The target is a DUF2846 domain-containing protein from Pseudomonas.

Target sequence: MKRTVGLLALIGALHGCASVPMGDQATDNEMKRFGTIPDMSRIYIYRNETMGAAIKMTVTIDGRVIGATAANTYLVADVPAGPHTIGSDAENLTMLKVNTLPGKNIYVWQEVKMGFGYARSQLHLVPEAEGKEGVLETKLASSL

Starting minibinder sequence: DPYEMFMPFFFEFLEINGGKGEEEALKFEARFKELRDRGASEEEYEKLFDEFKKFWEEVYKKNQ

Predicted structure:
């Protein structure tokens, strides 16, 4: 292992080290119009906290990895209406169960929590106005 | 070790805020060290970290 700042970037060498593949600008712009899909639900998962530059967290929906977030990024996924489980995987695995409605977008805030070997996380379903504001503060990461 | 996990956030705070709020941030560092020295619970660390995050956001917003 040749990197000098992997997990260690959390100690004494922080300057925005963690990165994730970024989505393209056109898609970021389009997602930030917050459009709806009549028979689907769009789920936004975002990290708008100004802290945690060295922290990367994996996001799942229904057990499938959809991508990872870094500070000031968001992910988006379109899912059929109905029950879904959103996961945030860091030192701990946190899950949030939601029931989505057709043509309705939902917004999930991914909070950085203190860990003991890495960071932990917590997921929060937030009101639409709060979620839109939070997503606008971030940039789109690439989905798998 | 929670104190070791806190310190990168402490240094990040100083960097992103250009040293503003350093005096209060040092008080947070001392409080985390005290928790470590007495073997505090995870819940106590989590509460203190949440206080630090609130302080962080207040300093950041004030200096934008």
């Amino acid at each position: 292992m040749k990197r000098t700042v992997g997990l260690l970037a959390l100690i004494g060498a922080l300057h925005g080290c963690a990165s994730v593949p970024m989505g393209d600008q056109a898609t970021d712009n389009e997602m930030k119009r917050f459009g709806t899909i009549p028979d689907m639900s769009r789920i936004y998962i975002y990290r708008n906290e100004t802290m945690g530059a060295a922290i990367k967290m994996t996001v799942t929906i229904d057990g499938r990895v959809i991508g990872a977030t870094a500070a000031n990024t968001y992910l988006v996924a379109d899912v059929p209406a109905g029950p879904h489980t959103i996961g945030s995987d860091a030192e701990n695995l946190t899950m949030l169960k939601v029931n989505t409605l057709p043509g309705k977008n939902i917004y999930v805030w991914q909070e950085v929590k203190m860990g003991f070997g890495y960071a932990r996380s917590q997921l929060h379903l937030v009101p639409e106005a709060e979620g839109k504001e939070g997503v606008l503060e971030t940039k789109l990461a690439s989905s798998l | 070790d929670p104190y070791e996990m806190f310190m990168p956030f402490f240094f990040e705070f100083l960097e992103i805020n250009g040293g503003k709020g350093e005096e209060e941030a040092l008080k947070f560092e001392a409080r985390f060290k005290e928790l470590r020295d007495r073997g505090a619970s995870e819940e106590e660390y989590e509460k203190l970290f949440d206080e630090f995050k609130k302080f962080w956001e207040e300093v950041y917003k004030k200096n934008q």

All structures and binding effects described here are predicted by computation, not measured in the laboratory.

## Mutant 1

As a result of the binder swaps E15→K/F49→Y/Y60→H, predicted affinity falls relative to the parent sequence, meaning the best design so far, here the starting one. In the parent, F49 rests against target M51, K113 and M114, Y60 lies on target T50, and E15 only grazes the target. The mutant cannot be placed reliably, so its contacts are unknown. Added polarity at positions 49 and 60 may be the cost. The swaps are dropped.

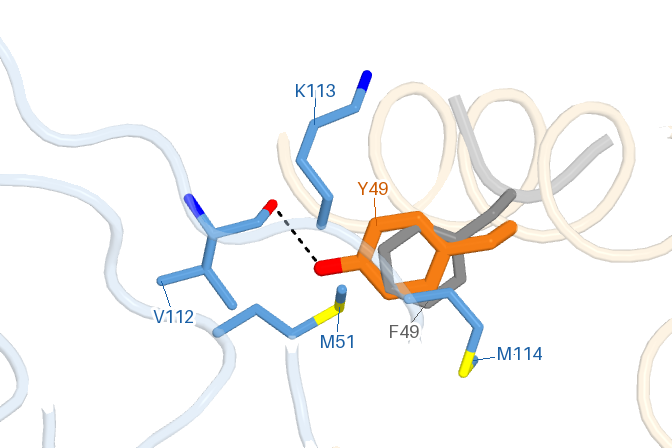
F49→Y beside target M51 and V112 to M114, with the old side chain gray, the new one orange and target residues blue. Dashes in these pictures mark polar contacts in a single prediction; only those that persist from model to model count as bonds in the text.

## Mutant 2

The modelled interface for D1→K/E15→H/F32→L/Y60→F is far worse than that of the parent sequence, which stays. Binder D1 originally forms a backbone hydrogen bond with target F116, while F32 meets target M114 and Y60 meets target T50. Leucine offers less surface than phenylalanine, and lysine reverses a charge, but without a dependable model of the complex the cause remains open.

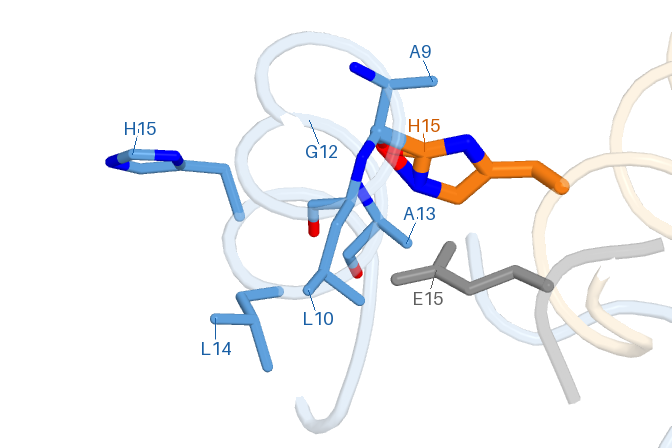
E15→H near target A9, L10 and G12 to H15.

## Mutant 3

After F9→V/E15→K/W56→K, binding is predicted to be greatly reduced, and the swaps are discarded. In the parent, F9 nestles among target M51, I55 and V112, while W56 covers target T50 and M51 and hydrogen-bonds to the threonine. No clear binding mode emerges for the mutant. Losing both aromatic side chains plausibly strips target M51 of much of its hydrophobic cover.

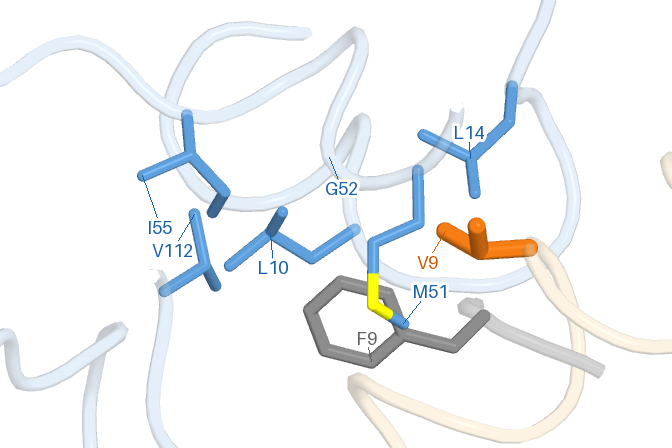
F9→V laid onto the parent's pose, with target M51, G52, I55 and V112.

## Mutant 4

As a result of E42→F/W56→F, predicted affinity rises, and this mutant becomes the parent sequence. Both positions lie in binder helix 3. E42 touches target F116 and forms a salt bridge with target R120; F42 gives up that bridge and lies along target M114, G115 and F116. This largely nonpolar loop probably suits a ring better than a carboxylate. F56 still contacts target T50 and M51, though without tryptophan's hydrogen bond. The contributions of the two swaps cannot be separated.

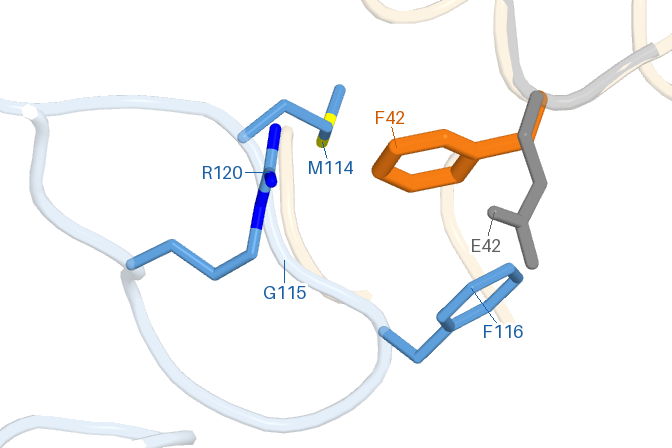
E42→F with target M114 to F116 and R120, the old binder laid onto the new pose.

## Mutant 5

The interface computed for E12→Q/E15→Y/F56→Y is much poorer than that of the parent sequence, which is retained. Binder E12, in helix 1, hydrogen-bonds to the backbone of target G52 and A53, and neutral glutamine may accept such bonds less well. Tyrosine at 56 adds a hydroxyl to a ring that sits on target T50 and M51. Both explanations are conjecture, since the mutant's placement is uncertain.

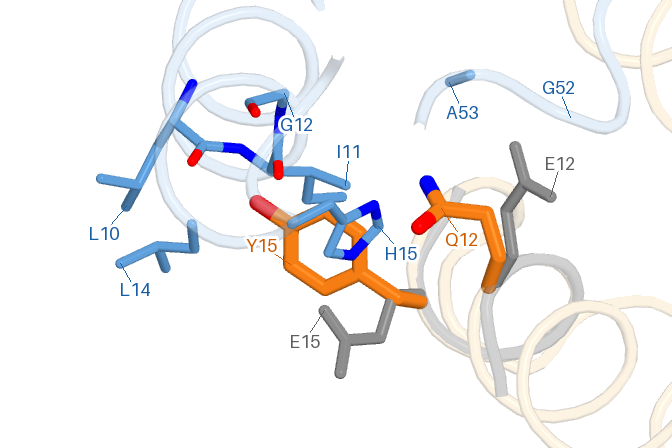
E12→Q/E15→Y laid onto the parent's pose, near target I11, L14, H15, G52 and A53.

## Mutant 6

After E12→W/F42→W/F49→Y/Y60→E, expected binding drops sharply, and nothing is carried forward. The swaps remove the carboxylate that holds the backbone of target G52 and A53, enlarge both rings that meet target M114, and replace the ring on target T50 with an acid. Crowding and lost hydrogen bonds are plausible, but there is no trustworthy bound structure to confirm either.

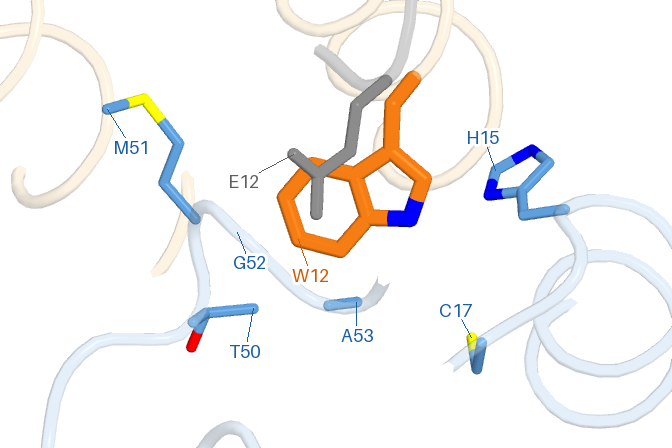
E12→W laid onto the parent's pose, beside target T50 to A53.

## Mutant 7

As a result of M5→L/E29→K, modelled affinity declines, so the parent sequence stands. In binder helix 1, M5 stretches along the target loop from M114 to A119, whereas the shorter, branched leucine reaches only F116 and G117. Binder F56 also loses touch with target T50. Position 29, in helix 2, makes no lasting contact with either side chain. Thinner coverage of the loop may matter in this combination, though it need not count against leucine in general.

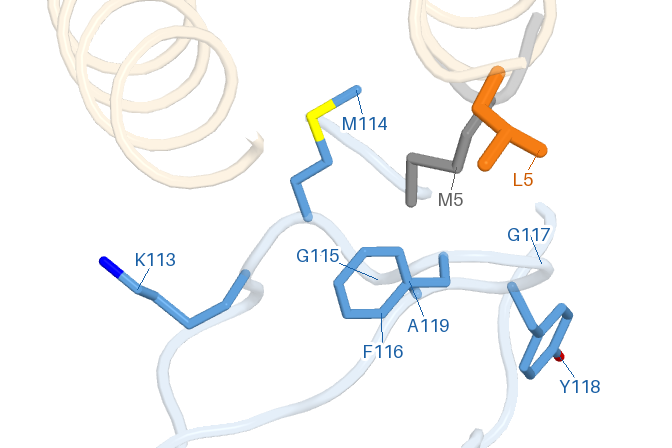
M5→L against target K113 to A119.

## Mutant 8

The predicted interface for M5→L/F11→N/I16→L/A30→D is better than that of the parent sequence, and all four swaps are kept. L5 again reaches only target F116 and G117, so that smaller footprint does not by itself decide the outcome. Binder N11 and L16 merely brush the target, and D30 has no stable contact. New salt bridges join binder E46 to target K113 and binder K61 to target E137. The benefit may therefore be indirect, and no single swap can claim it.

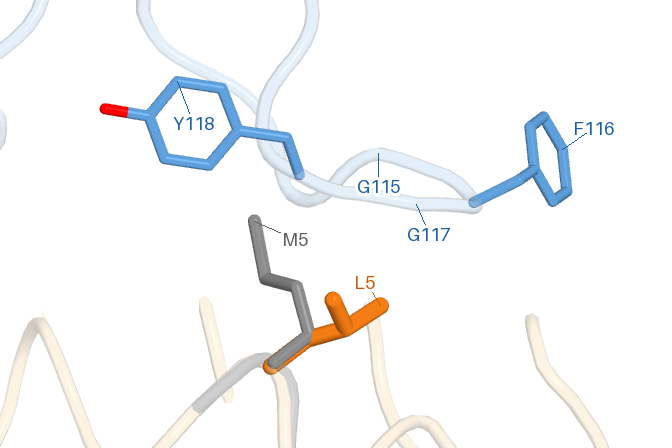
M5→L with target G115 to Y118, the old binder laid onto the new pose.

## Mutant 9

After P2→F/E57→R, computed binding is much weaker, and the parent sequence is unchanged. Binder E57 lies against target E49 and T50 and hydrogen-bonds to the backbone of target T50 and M51. Arginine instead engages the backbone of target N48 and pairs with target E137, while binder F2 gains contact with target F116. The new contacts apparently do not compensate, perhaps because an arginine side chain cannot replace glutamate as an acceptor for backbone amides.

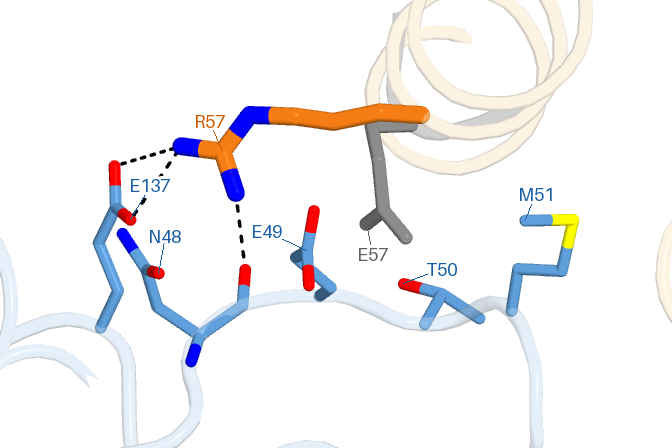
E57→R with target N48 to M51 and E137.

## Mutant 10

As a result of F9→Y/N11→S/F49→I/E57→Y, much of the predicted affinity is lost, and the swaps are set aside. In the parent, F9, F49 and E57 all converge on target M51, the rings by packing and the glutamate through a hydrogen bond to its backbone. Altering them together probably dismantles this cluster, although the mutant yields no reliable complex to inspect.

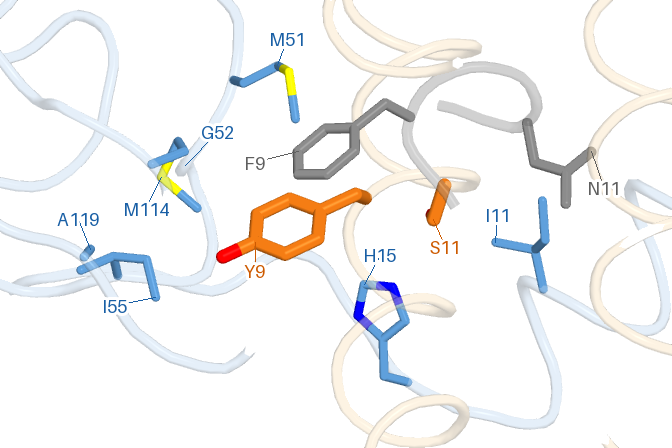
F9→Y/N11→S near target M51, G52, I55 and M114.

## Mutant 11

The modelled interface for Y45→F/K53→E/F56→N falls far below that of the parent sequence, which stays. Binder K53 forms salt bridges with target E49 and E111 and hydrogen-bonds to the backbone of target V112, so a glutamate there would likely be repelled. N56 also removes a ring from target T50 and M51, while F45 is a milder change beside target M114. The mutant's own contacts cannot be assigned with confidence.

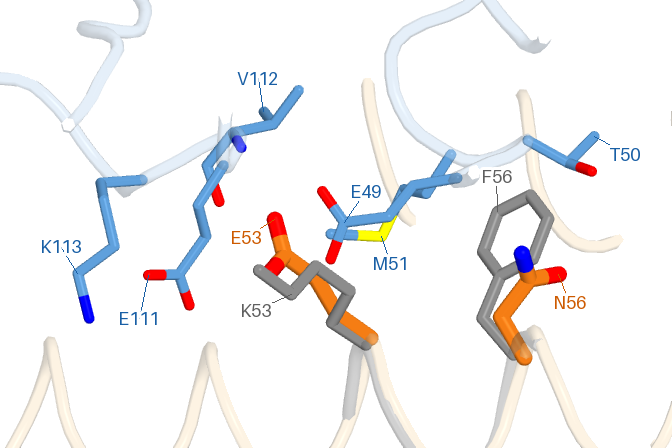
K53→E/F56→N laid onto the parent's pose, with target E49 to M51 and E111 to K113.

## Mutant 12

After Y3→F/P8→E/E29→K, binding is predicted to improve, making this the new parent sequence. None of these positions holds a persistent target contact before or after, so direct contacts do not explain the gain. Nearby, binder D1 gains a backbone hydrogen bond with target F116, P2 settles on the same residue, and L5 trades target F116 for M114. Removing a proline may regularize helix 1 and reposition the binder's N-terminus, but that swap is not tested alone.

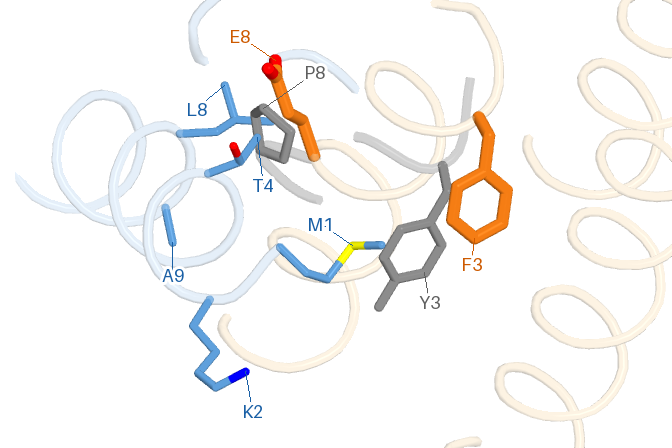
Y3→F/P8→E with target M1, K2, T4, L8 and A9.

## Mutant 13

As a result of E12→D/F42→Q/Y45→N, expected affinity falls steeply, and the mutant is dropped. Aspartate keeps the charge of binder E12 but loses its hydrogen bonds to target G52 and A53, suggesting that reach matters here. Q42 bonds to the backbone of target G115 and still meets F116, yet lacks the ring's packing against target M114 and R120. Binder position 45 only skims target M114 in either form.

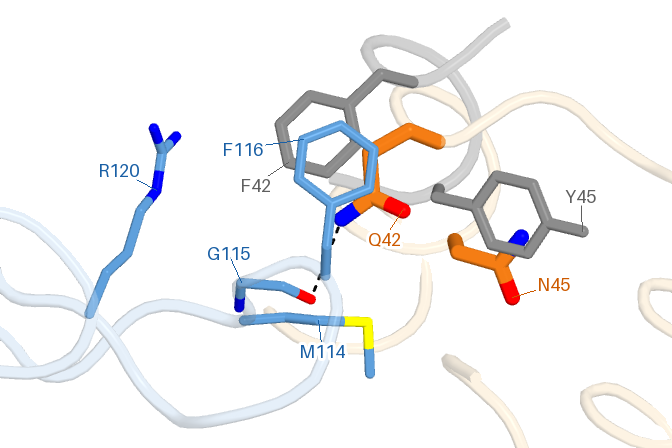
F42→Q/Y45→N beside target M114 to F116 and R120.

## Mutant 14

The interface computed for R36→L/F49→Q is far worse than that of the parent sequence, which is retained. Binder F49 spans target M51, V112, K113 and M114, linking the two main stretches of the site. Glutamine engages only M114, adding a hydrogen bond to its backbone, and the binder shifts. Since binder position 36 has no steady contact either way, loss of the bridging ring is the likelier cause.

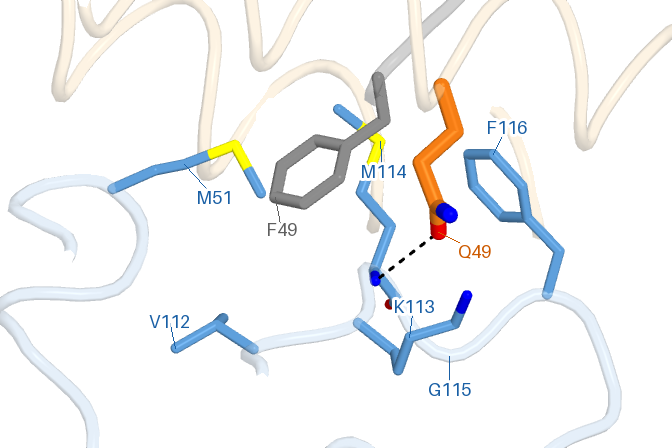
F49→Q with target M51 and V112 to F116.

## Mutant 15

After L5→I/E8→L/N11→R/Y45→F, modelled binding is reduced, and the swaps are not kept. I5 retains target M114, G117 and Y118 but loses G115, and binder L8 gains contact with target Y118. R11 and F45 make little or no contact. The binder moves, however, releasing D1 and P2 from target F116 and F9 from target I55. That displacement may outweigh the added hydrophobic contact.

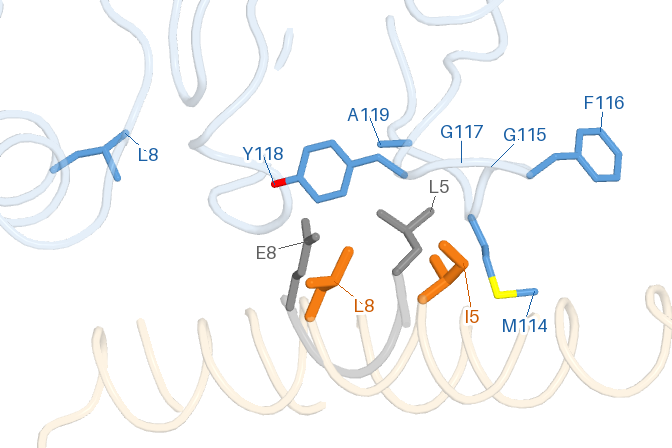
L5→I/E8→L along target M114 to A119.

## Mutant 16

As a result of P2→V/Y45→W/F49→E, predicted affinity is greatly diminished, so the parent sequence stands. The swaps replace the proline resting on target F116, add bulk near target M114, and substitute an acid for the ring between target M51 and M114. Burying a charge between methionines is probably costly, though no convincing bound arrangement is available to show it.

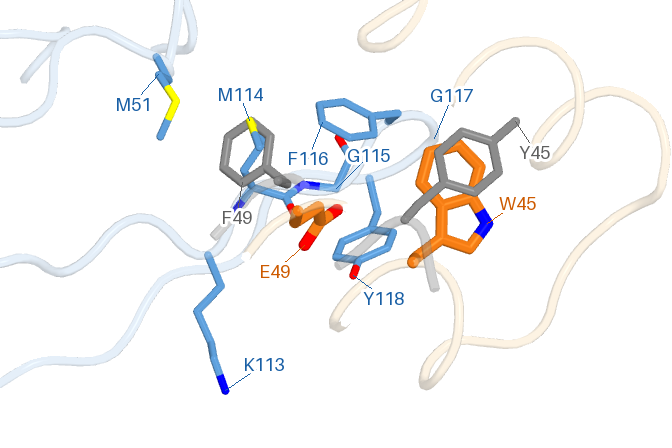
Y45→W/F49→E near target M51 and K113 to Y118.

## Mutant 17

The predicted interface for L5→Y/E8→F/F42→E/F56→Y is much worse than that of the parent sequence, and the swaps are discarded. In a shifted complex, Y5 keeps target M114 but leaves G115, G117 and Y118 for K113 and R120. E42 holds only target F116, without the salt bridge it makes in the starting design. F8 picks up target I55 and Y56 adds target T50, but these gains seem too small to offset a looser fit on the loop around target F116.

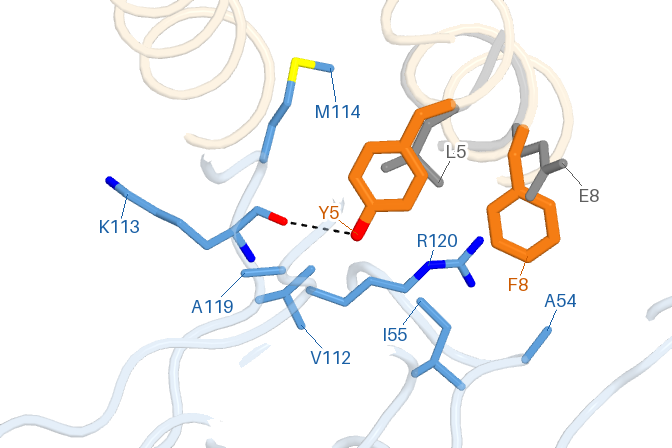
L5→Y/E8→F with target I55, K113, M114 and R120.

## Mutant 18

After F49→Y/E57→N, binding is predicted to be strongly reduced, and the parent sequence remains. Y49 keeps target M51, K113 and M114 but loses V112. N57 preserves the hydrogen bonds to the backbone of target T50 and M51, but no longer packs against target E49 and T50. These modest changes do not fully explain so large a drop; a poorly accommodated hydroxyl or the loss of a charged acceptor may contribute.

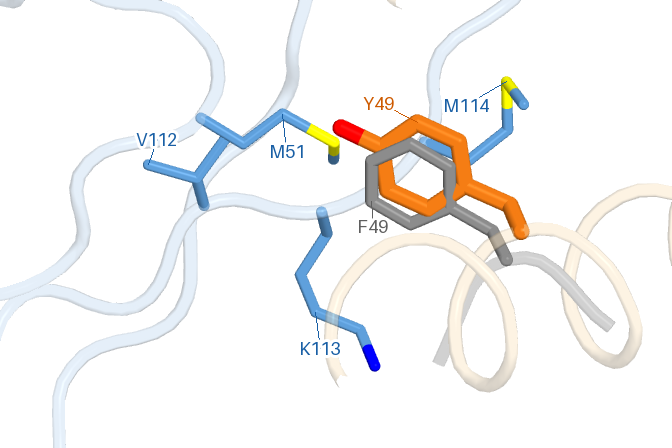
F49→Y beside target M51 and V112 to M114.

## What the predictions favor

The best design is mutant 12, which is predicted to bind far better than the starting design and has a confidently modelled interface. It carries Y3→F/M5→L/P8→E/F11→N/I16→L/E29→K/A30→D/E42→F/W56→F.

Final sequence: DPFELFMEFFNEFLELNGGKGEEEALKFKDRFKELRDRGASFEEYEKLFDEFKKFFEEVYKKNQ

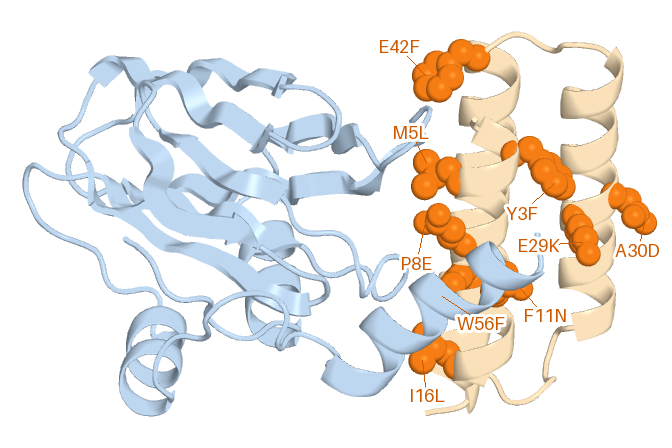
The whole final complex, with the target pale blue, the binder pale orange and side chains that differ from the start as orange spheres.

The predictions favor a binder that covers two neighboring stretches of the target, E49 to I55 and E111 to R120, with nonpolar side chains centered on M51 and M114. Phenylalanine is the preferred residue at binder position 49, between those methionines, at 9 and 56, against target M51, and at 42, along target M114 to F116. Leucine or methionine at position 5 covers the loop around target G117, while the backbone of D1 and the ring of P2 hold target F116.

Around this core, the favored polar residues are glutamates at binder positions 12 and 57, long enough to reach the target backbone from T50 to A53, and lysine at 53, between target E49 and E111. Changes away from the interface can also help.

Every mutant combines several swaps, so these preferences are inferences. On that basis, the predictions argue against shrinking the core phenylalanines or giving them hydroxyls, amides or charges, against shortening or neutralizing the two glutamates, and against reversing the charge at binder position 53 or 57.